User: The target is the PNKP (polynucleotide kinase) phosphatase domain-containing protein from Bdellovibrionota.

Target sequence: MNSAKDQCIIVDLDGTLANCDHRVHYVQSNPKDWDSFNSEMGKDQLNAWCAQLIEAMHSRGIQIILLTGRDDNHEKSTIEWLNSHQIEYHQLFMRKANDEREDHIIKREIFLEKIAPQFKTLFVVEDRLSVVKMWREMNITCLQCDWGDF

Starting minibinder: SEKAREFARRFRRQFRRMRRVLRQLKAFLRDDDDGDDDKEALLEAADELEEAFEEREEKAQRRLEQ

A model of the two together, with the target as the first chain:
Amino acid sequence: MNSAKDQCIIVDLDGTLANCDHRVHYVQSNPKDWDSFNSEMGKDQLNAWCAQLIEAMHSRGIQIILLTGRDDNHEKSTIEWLNSHQIEYHQLFMRKANDEREDHIIKREIFLEKIAPQFKTLFVVEDRLSVVKMWREMNITCLQCDWGDF
Amino acid sequence: SEKAREFARRFRRQFRRMRRVLRQLKAFLRDDDDGDDDKEALLEAADELEEAFEEREEKAQRRLEQ
Repeated sequence: MNSAKDQCIIVDLDGTLANCDHRVHYVQSNPKDWDSFNSEMGKDQLNAWCAQLIEAMHSRGIQIILLTGRDDNHEKSTIEWLNSHQIEYHQLFMRKANDEREDHIIKREIFLEKIAPQFKTLFVVEDRLSVVKMWREMNITCLQCDWGDF
Repeated sequence: SEKAREFARRFRRQFRRMRRVLRQLKAFLRDDDDGDDDKEALLEAADELEEAFEEREEKAQRRLEQ
């Protein structure tokens, strides 16, 4: 019998816990202005439904793992945003700066190397189709919070 | 007013997203018929979360009507 792993959920930030609607216009035109898009992440409103889901799972002793495509140049501002909204989480994993691979590649790699060895994943919450497909291909339950592609 | 309509649209999006996520969670828990006590706890949590969000919706609607 394997040792009992703690149970976790994995929650995405942009478009899931963090409402980024106010900054998407920077990357909807040509050329895309990723610098402006990223510079305004501290102004995101909280998606209250996702925060309530996190609180419900946290109160039941489930580990809250945040896994984001934001690169770690933005780690401090991301942690400050999480703290300002009183989000109770256990670990935050981010893309490394200079790693420009697609989100689903990065998140799969981090999951297999850092999350799967420690935890049994109950479910994941995501909004982007390419990432949702990646989780489901690994037979991990993924709850898609948005049906739109972007 | 335009601000009230914008608030109502944002609130309805949040509620719709919450219901979408909870529907998927409940379907997952029901399809995996292994009778796990953890699944029953998660179903109960999903029901409690839905009730809490509906209460929040009712409070927000009452404030808009004032």

All structures and outcomes here are computed predictions rather than measurements.

Would the binder edits Q14L+R56L strengthen its grip on the target?

Model: No, they weaken the predicted grip. In the starting design, Q14 on the binder's first helix rests against the target's N47 and W49 and hydrogen-bonds to both, while R56 on its second helix only grazes target Q52. The variant cannot be placed reliably. Leucine's side chain cannot form hydrogen bonds, which makes Q14L the likelier cause, though the trial does not separate the edits. The starting design remains the template, the design that further edits build on.

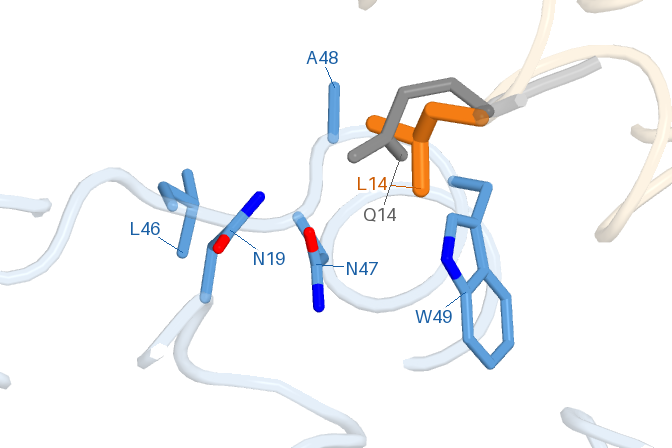
Q14L, overlaid on the earlier pose near target N47, A48 and W49, with the old side chain gray, the new one orange and target residues blue. Only one of the repeated predictions is pictured each time, with dashes for its possible hydrogen bonds; the text counts only contacts that most of the models share.

User: Is R56Q alone an improvement or a regression over the template?

Model: A predicted improvement, and it becomes the template. Glutamine grazes target Q52 just as arginine does, so the contacts do not explain the gain.

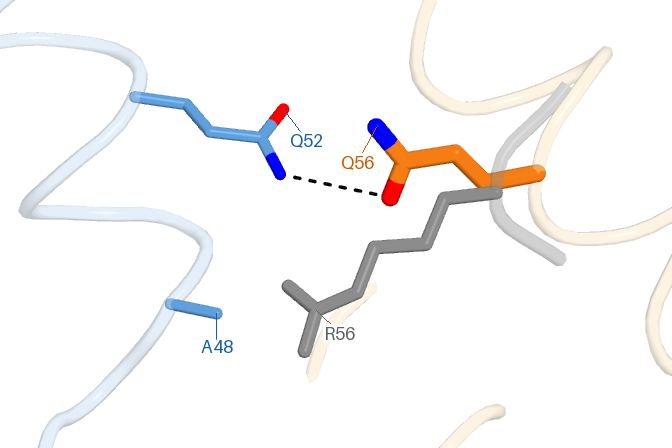
R56Q beside target A48 and Q52.

User: Any binding penalty from R20V+A52S?

Model: None; the prediction is a bonus, and both edits are kept. On the first helix, binder R20 hydrogen-bonds to the backbone of target Q144 and lies against C145 and W147, whereas valine only brushes Q144. On the second, binder A52 has no steady contact, and serine lightly touches target Q52.

Elsewhere, binder R17 gains a hydrogen bond to the backbone of target C145, and binder D36 a salt bridge to target K120. The benefit may therefore come indirectly, through how the rest of the binder settles.

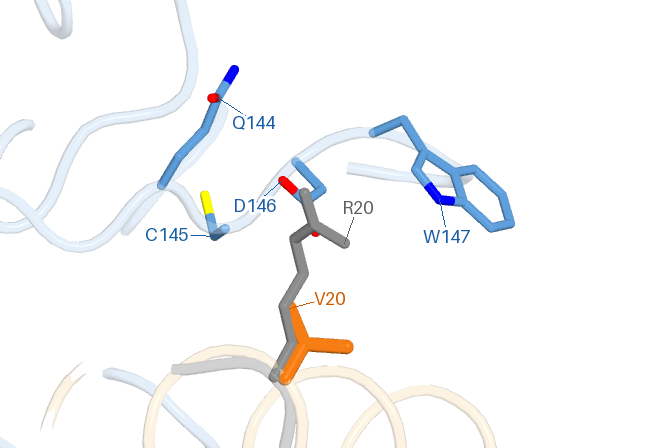
R20V beside target Q144, C145, D146 and W147.

User: Would R17F+S52H tighten the binder's hold?

Model: No, the modelled hold is far weaker, with no dependable pose, so the template stays. Binder R17 lies against target W49 and hydrogen-bonds to the C145 backbone. Phenylalanine could offer packing but not that bond. Histidine also adds bulk where binder S52 just reaches target Q52, so either edit could be responsible.

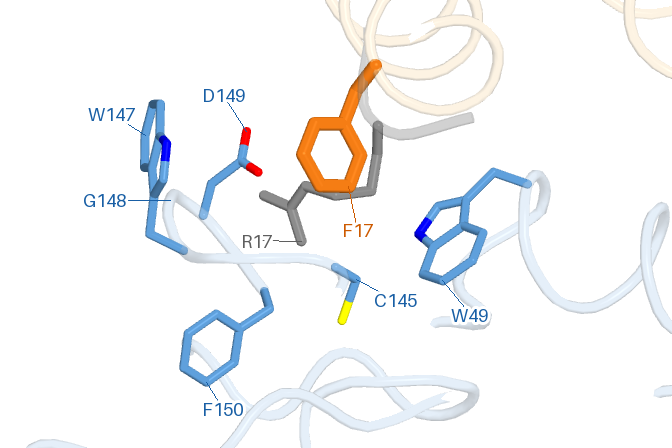
R17F, overlaid on the earlier pose near target W49, C145 and W147.

User: In terms of binding, is F53A a step forward or back?

Model: A step back in the predictions, so the template keeps F53. This ring on the binder's second helix covers target W49 and Q52, while alanine makes no steady contact. Binder L49 also loses its packing against target Q52, and the links from binder Q24 to target R136 and binder D36 to target K120 disappear. New packing by binder M18 and Q24 does not make up for this. A large nonpolar side chain seems necessary to reach the target's tryptophan from here.

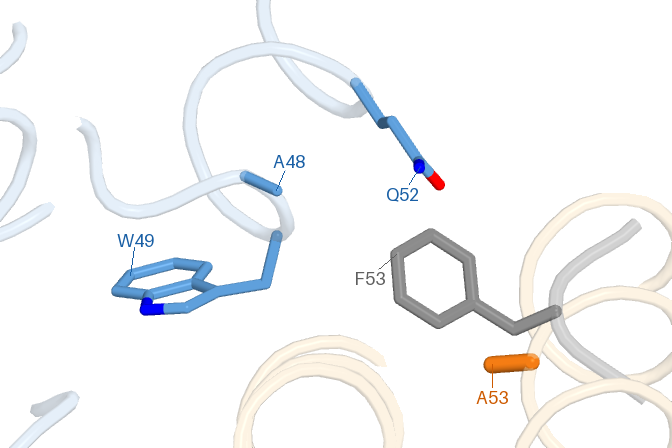
F53A beside target A48, W49 and Q52.

User: Does R17M+V21F carry a binding penalty?

Model: Yes, a large predicted penalty, and neither edit is kept. Binder V21 nestles among target W49, L143 and C145, where phenylalanine may be too big. Methionine, like phenylalanine before it, cannot supply binder R17's hydrogen bond to the target C145 backbone. Both explanations are inferences, since the variant has no trustworthy pose.

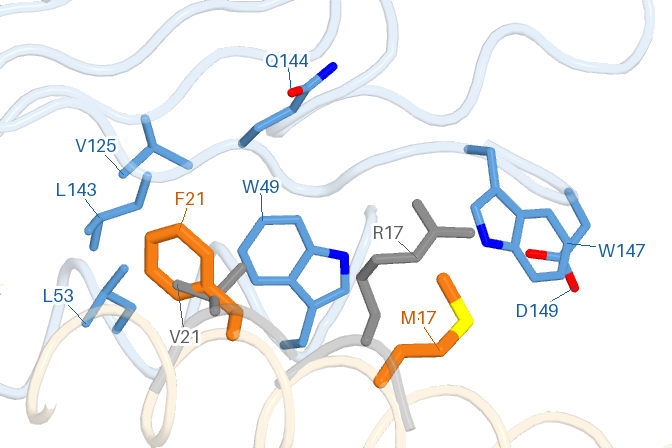
V21F and R17M, overlaid on the earlier pose near target W49, L53, L143 and W147.

User: Would M18L+E44R strengthen the grip?

Model: Yes, predicted binding strengthens, and both edits enter the template. The contacts do not show why. On the first helix, binder M18 packs against target W49 and L53, while leucine only skims W49. On the second, binder E44 forms a salt bridge with target R60, while arginine has no steady partner. The bridge from binder D36 to target K120 goes too.

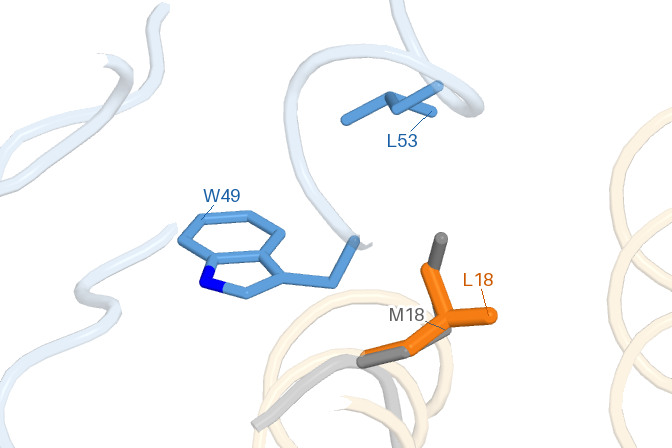
M18L beside target W49 and L53.

User: Is the D37I+A41D variant an improvement or a regression?

Model: A computed improvement, and it is the new template. In the binder's loop, D37 has no steady contact, but isoleucine settles against target L122, pairing two nonpolar side chains. On the second helix, binder A41 hardly reaches target R60, whereas aspartate lies against it and forms a salt bridge.

The loop also gains salt bridges from binder D34 and D36 to target K120, and a hydrogen bond from the D36 backbone to target Q7. Each edit plausibly suits its neighbor, so neither can take sole credit.

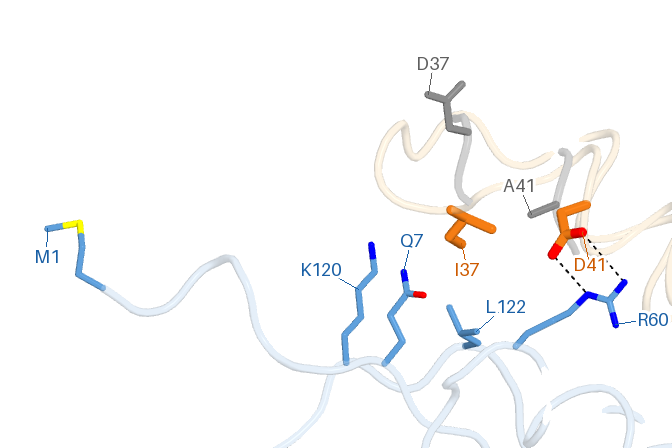
A41D and D37I near target Q7, R60, K120 and L122.

User: Any cost to binding from Q24G+L49R?

Model: Yes, a heavy one is predicted, and the template is unchanged. Q24, on the binder's first helix, packs against target L143 and Q144 and hydrogen-bonds to R136 and the Q144 backbone. Binder L49, on the second, sits against target Q52, L53 and A56. The variant finds no convincing placement. Glycine removes a well-connected side chain and tends to destabilize helices, while arginine brings charge to a largely nonpolar patch; either could account for the loss.

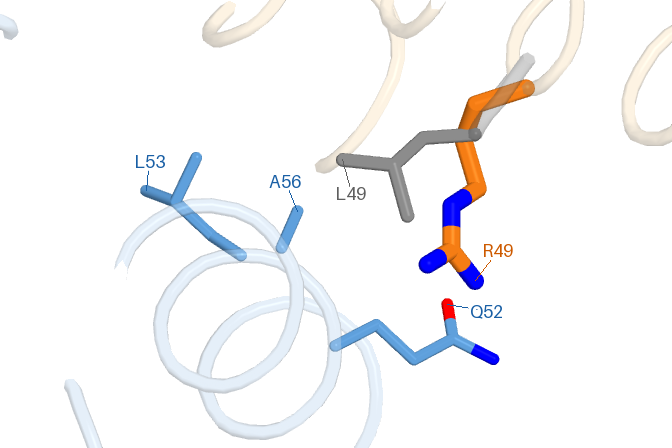
L49R beside target Q52, L53 and A56.

User: Would R19I+Q24K make the binder hold on more firmly?

Model: No, the expected hold is much weaker and the pose uncertain, so both edits are dropped. Binder R19 has no steady target contact, which points suspicion at Q24K. Lysine cannot accept a hydrogen bond as glutamine does, and it would put a positive charge near target R136. Both trials that replace binder Q24 fare badly, although each includes another edit.

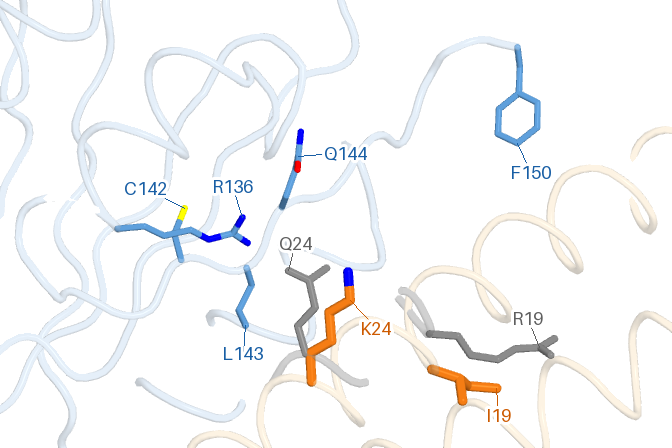
Q24K and R19I, with target R136, L143 and Q144.

User: Does Q14W+R19Y improve on the template or fall behind it?

Model: It falls far behind in predicted binding and is set aside. In the template, binder Q14 hydrogen-bonds to target N47 and to the backbone of A48 and W49. Tryptophan trades that network for packing against W49. Binder position 19 has no steady contact with either side chain. Together with the Q14L trial, this suggests that position 14 needs a polar group that nonpolar bulk cannot replace.

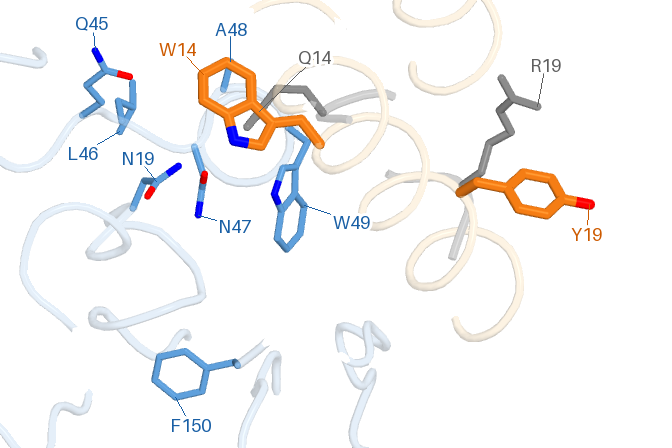
Q14W and R19Y, with target N47, A48, W49 and F150.

User: Any binding penalty from V20F+A45Q?

Model: Yes, a large modelled penalty, so the template stands. Binder V20 now rests against target F150, and phenylalanine meets W147 instead. On the second helix, binder A45 and its glutamine replacement both contact target R60, but binder D41 loses its packing there. The longer glutamine may crowd that arrangement, or the ring may fit less well than valine; the contacts do not settle which.

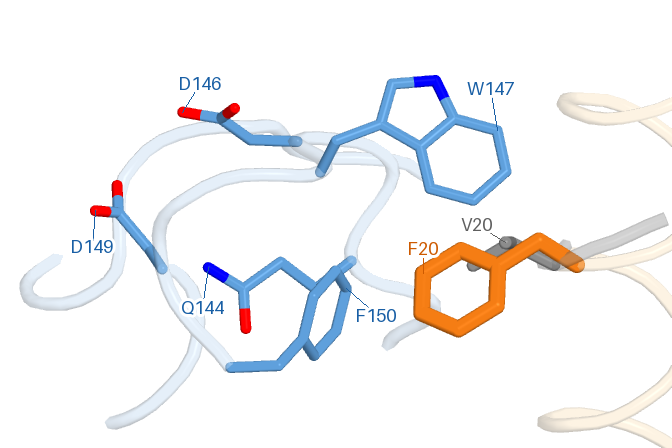
V20F near target Q144, W147 and F150.

User: Would L22F+D36S strengthen binding?

Model: No, computed binding is far weaker, and neither edit carries forward. On the first helix, binder L22 has no steady contact, while phenylalanine reaches target L53. In the loop, serine keeps the backbone hydrogen bond from binder position 36 to target Q7 but loses the salt bridge to K120.

Other contacts shift both ways. Binder R17 gains a salt bridge to target D146, for example, while binder L49 leaves target L53 and binder D41 stops packing against target R60. The new ring may displace useful packing, and the missing charge may add to the cost.

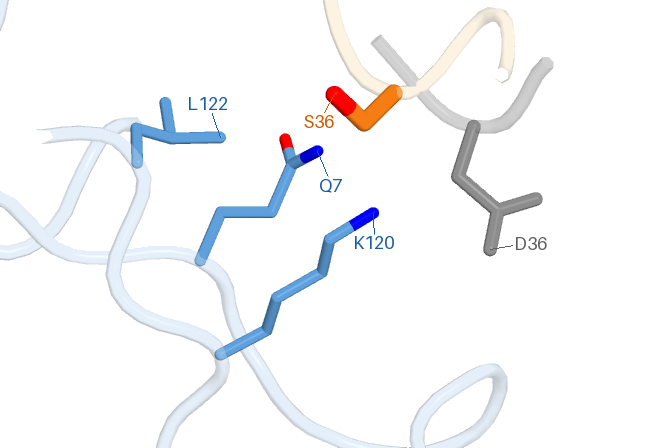
D36S beside target Q7, K120 and L122.

User: Is I37K+D41Q an improvement or a regression?

Model: A predicted regression, so the template keeps I37 and D41. Neither replacement holds a steady contact, which removes the packing against target L122 and this position 41 salt bridge to target R60. The loop also loses the links from binder D34 to target K120 and binder D36 to target Q7, although binder R17 regains its bond to the target C145 backbone. This roughly mirrors D37I+A41D and supports pairing a nonpolar residue at 37 with an acid at 41.

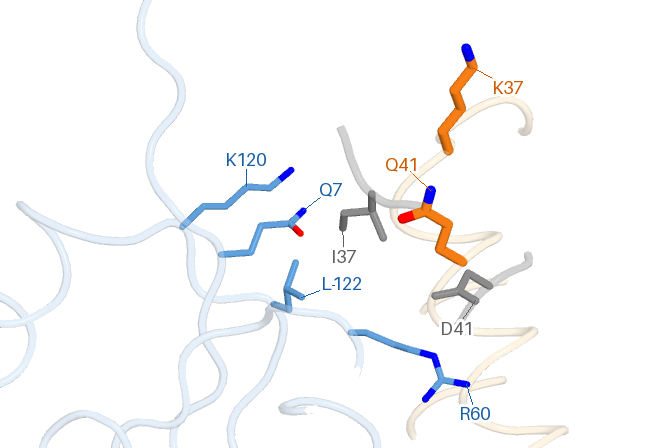
D41Q and I37K near target Q7, R60, K120 and L122.

User: Does K26R+L64A cost any binding?

Model: No, it brings a predicted bonus, and both edits join the template. Neither position 26 on the binder's first helix nor 64 on its second has a steady target contact, before or after. Binder R17 picks up the hydrogen bond to the target C145 backbone, and binder E48 a salt bridge to target R60. The effect is presumably indirect, and the contacts do not reveal how it arises.

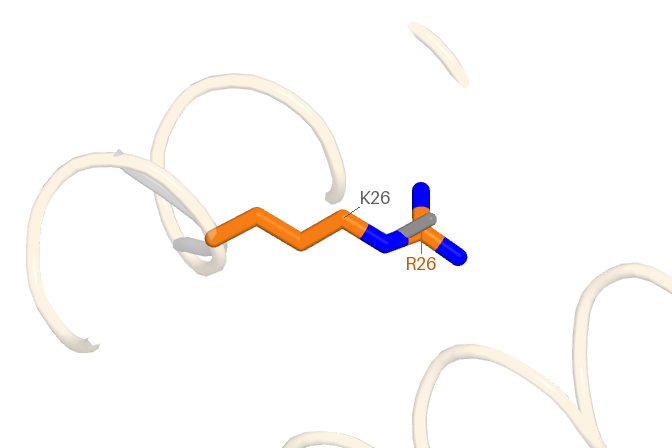
K26R, with no target residue close enough to be drawn.

User: Would A45E+E54K give a stronger grip?

Model: No, the predicted grip weakens, and the template stays. Binder A45 rests against target R60. Glutamate there reaches target A56 and forms a salt bridge with R60, but binder E48 loses its own bridge to that arginine. Binder position 54, on the same helix, has no steady contact either way. The added acid may merely compete for an occupied partner, though E54K could contribute too.

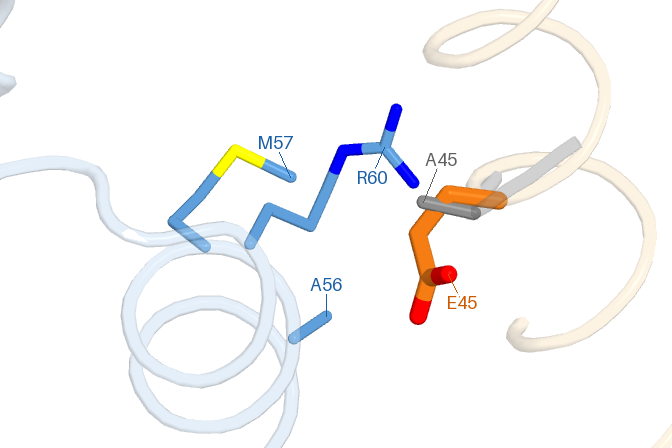
A45E beside target A56, M57 and R60.

User: Which design comes out best overall, and what does this target want from a binder?

Model: The best carries M18L+R20V+K26R+D37I+A41D+E44R+A52S+R56Q+L64A. It is predicted to bind far better than the starting design, with a confidently modelled interface.

Its sequence: SEKAREFARRFRRQFRRLRVVLRQLRAFLRDDDDGDIDKEDLLRAADELEESFEEQEEKAQRRAEQ

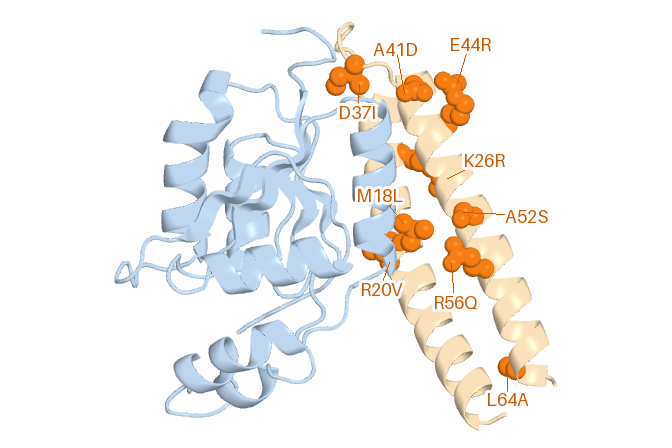
The whole final complex, with the target pale blue, the binder pale orange and side chains that differ from the start as orange spheres.

The predictions favor a nonpolar core on the binder: L18, V21 and F53 around target W49, L25 against target F123 and L143, F28 against target T141, L42 against target M57, and L49 against target L53. Of these, only F53 is tested alone, and its ring does better than alanine.

Around that core, they favor hydrogen-bonding side chains that reach the target's backbone: binder Q14 at target A48 and W49, binder R17 at target C145, and binder Q24 at target Q144. In and after the loop, they favor a nonpolar binder I37 against target L122, the binder acids D34 and D36 near target K120, and binder D41 and E48 at target R60, with a small A45 between them.

They disfavor replacing the binder's Q14, R17 or Q24, putting aromatic bulk at 20, 21 or 22, enlarging 45, or placing positive charge at 37 or 49. These cautions come from paired edits, so each remains an inference about what the predictions favor at that position.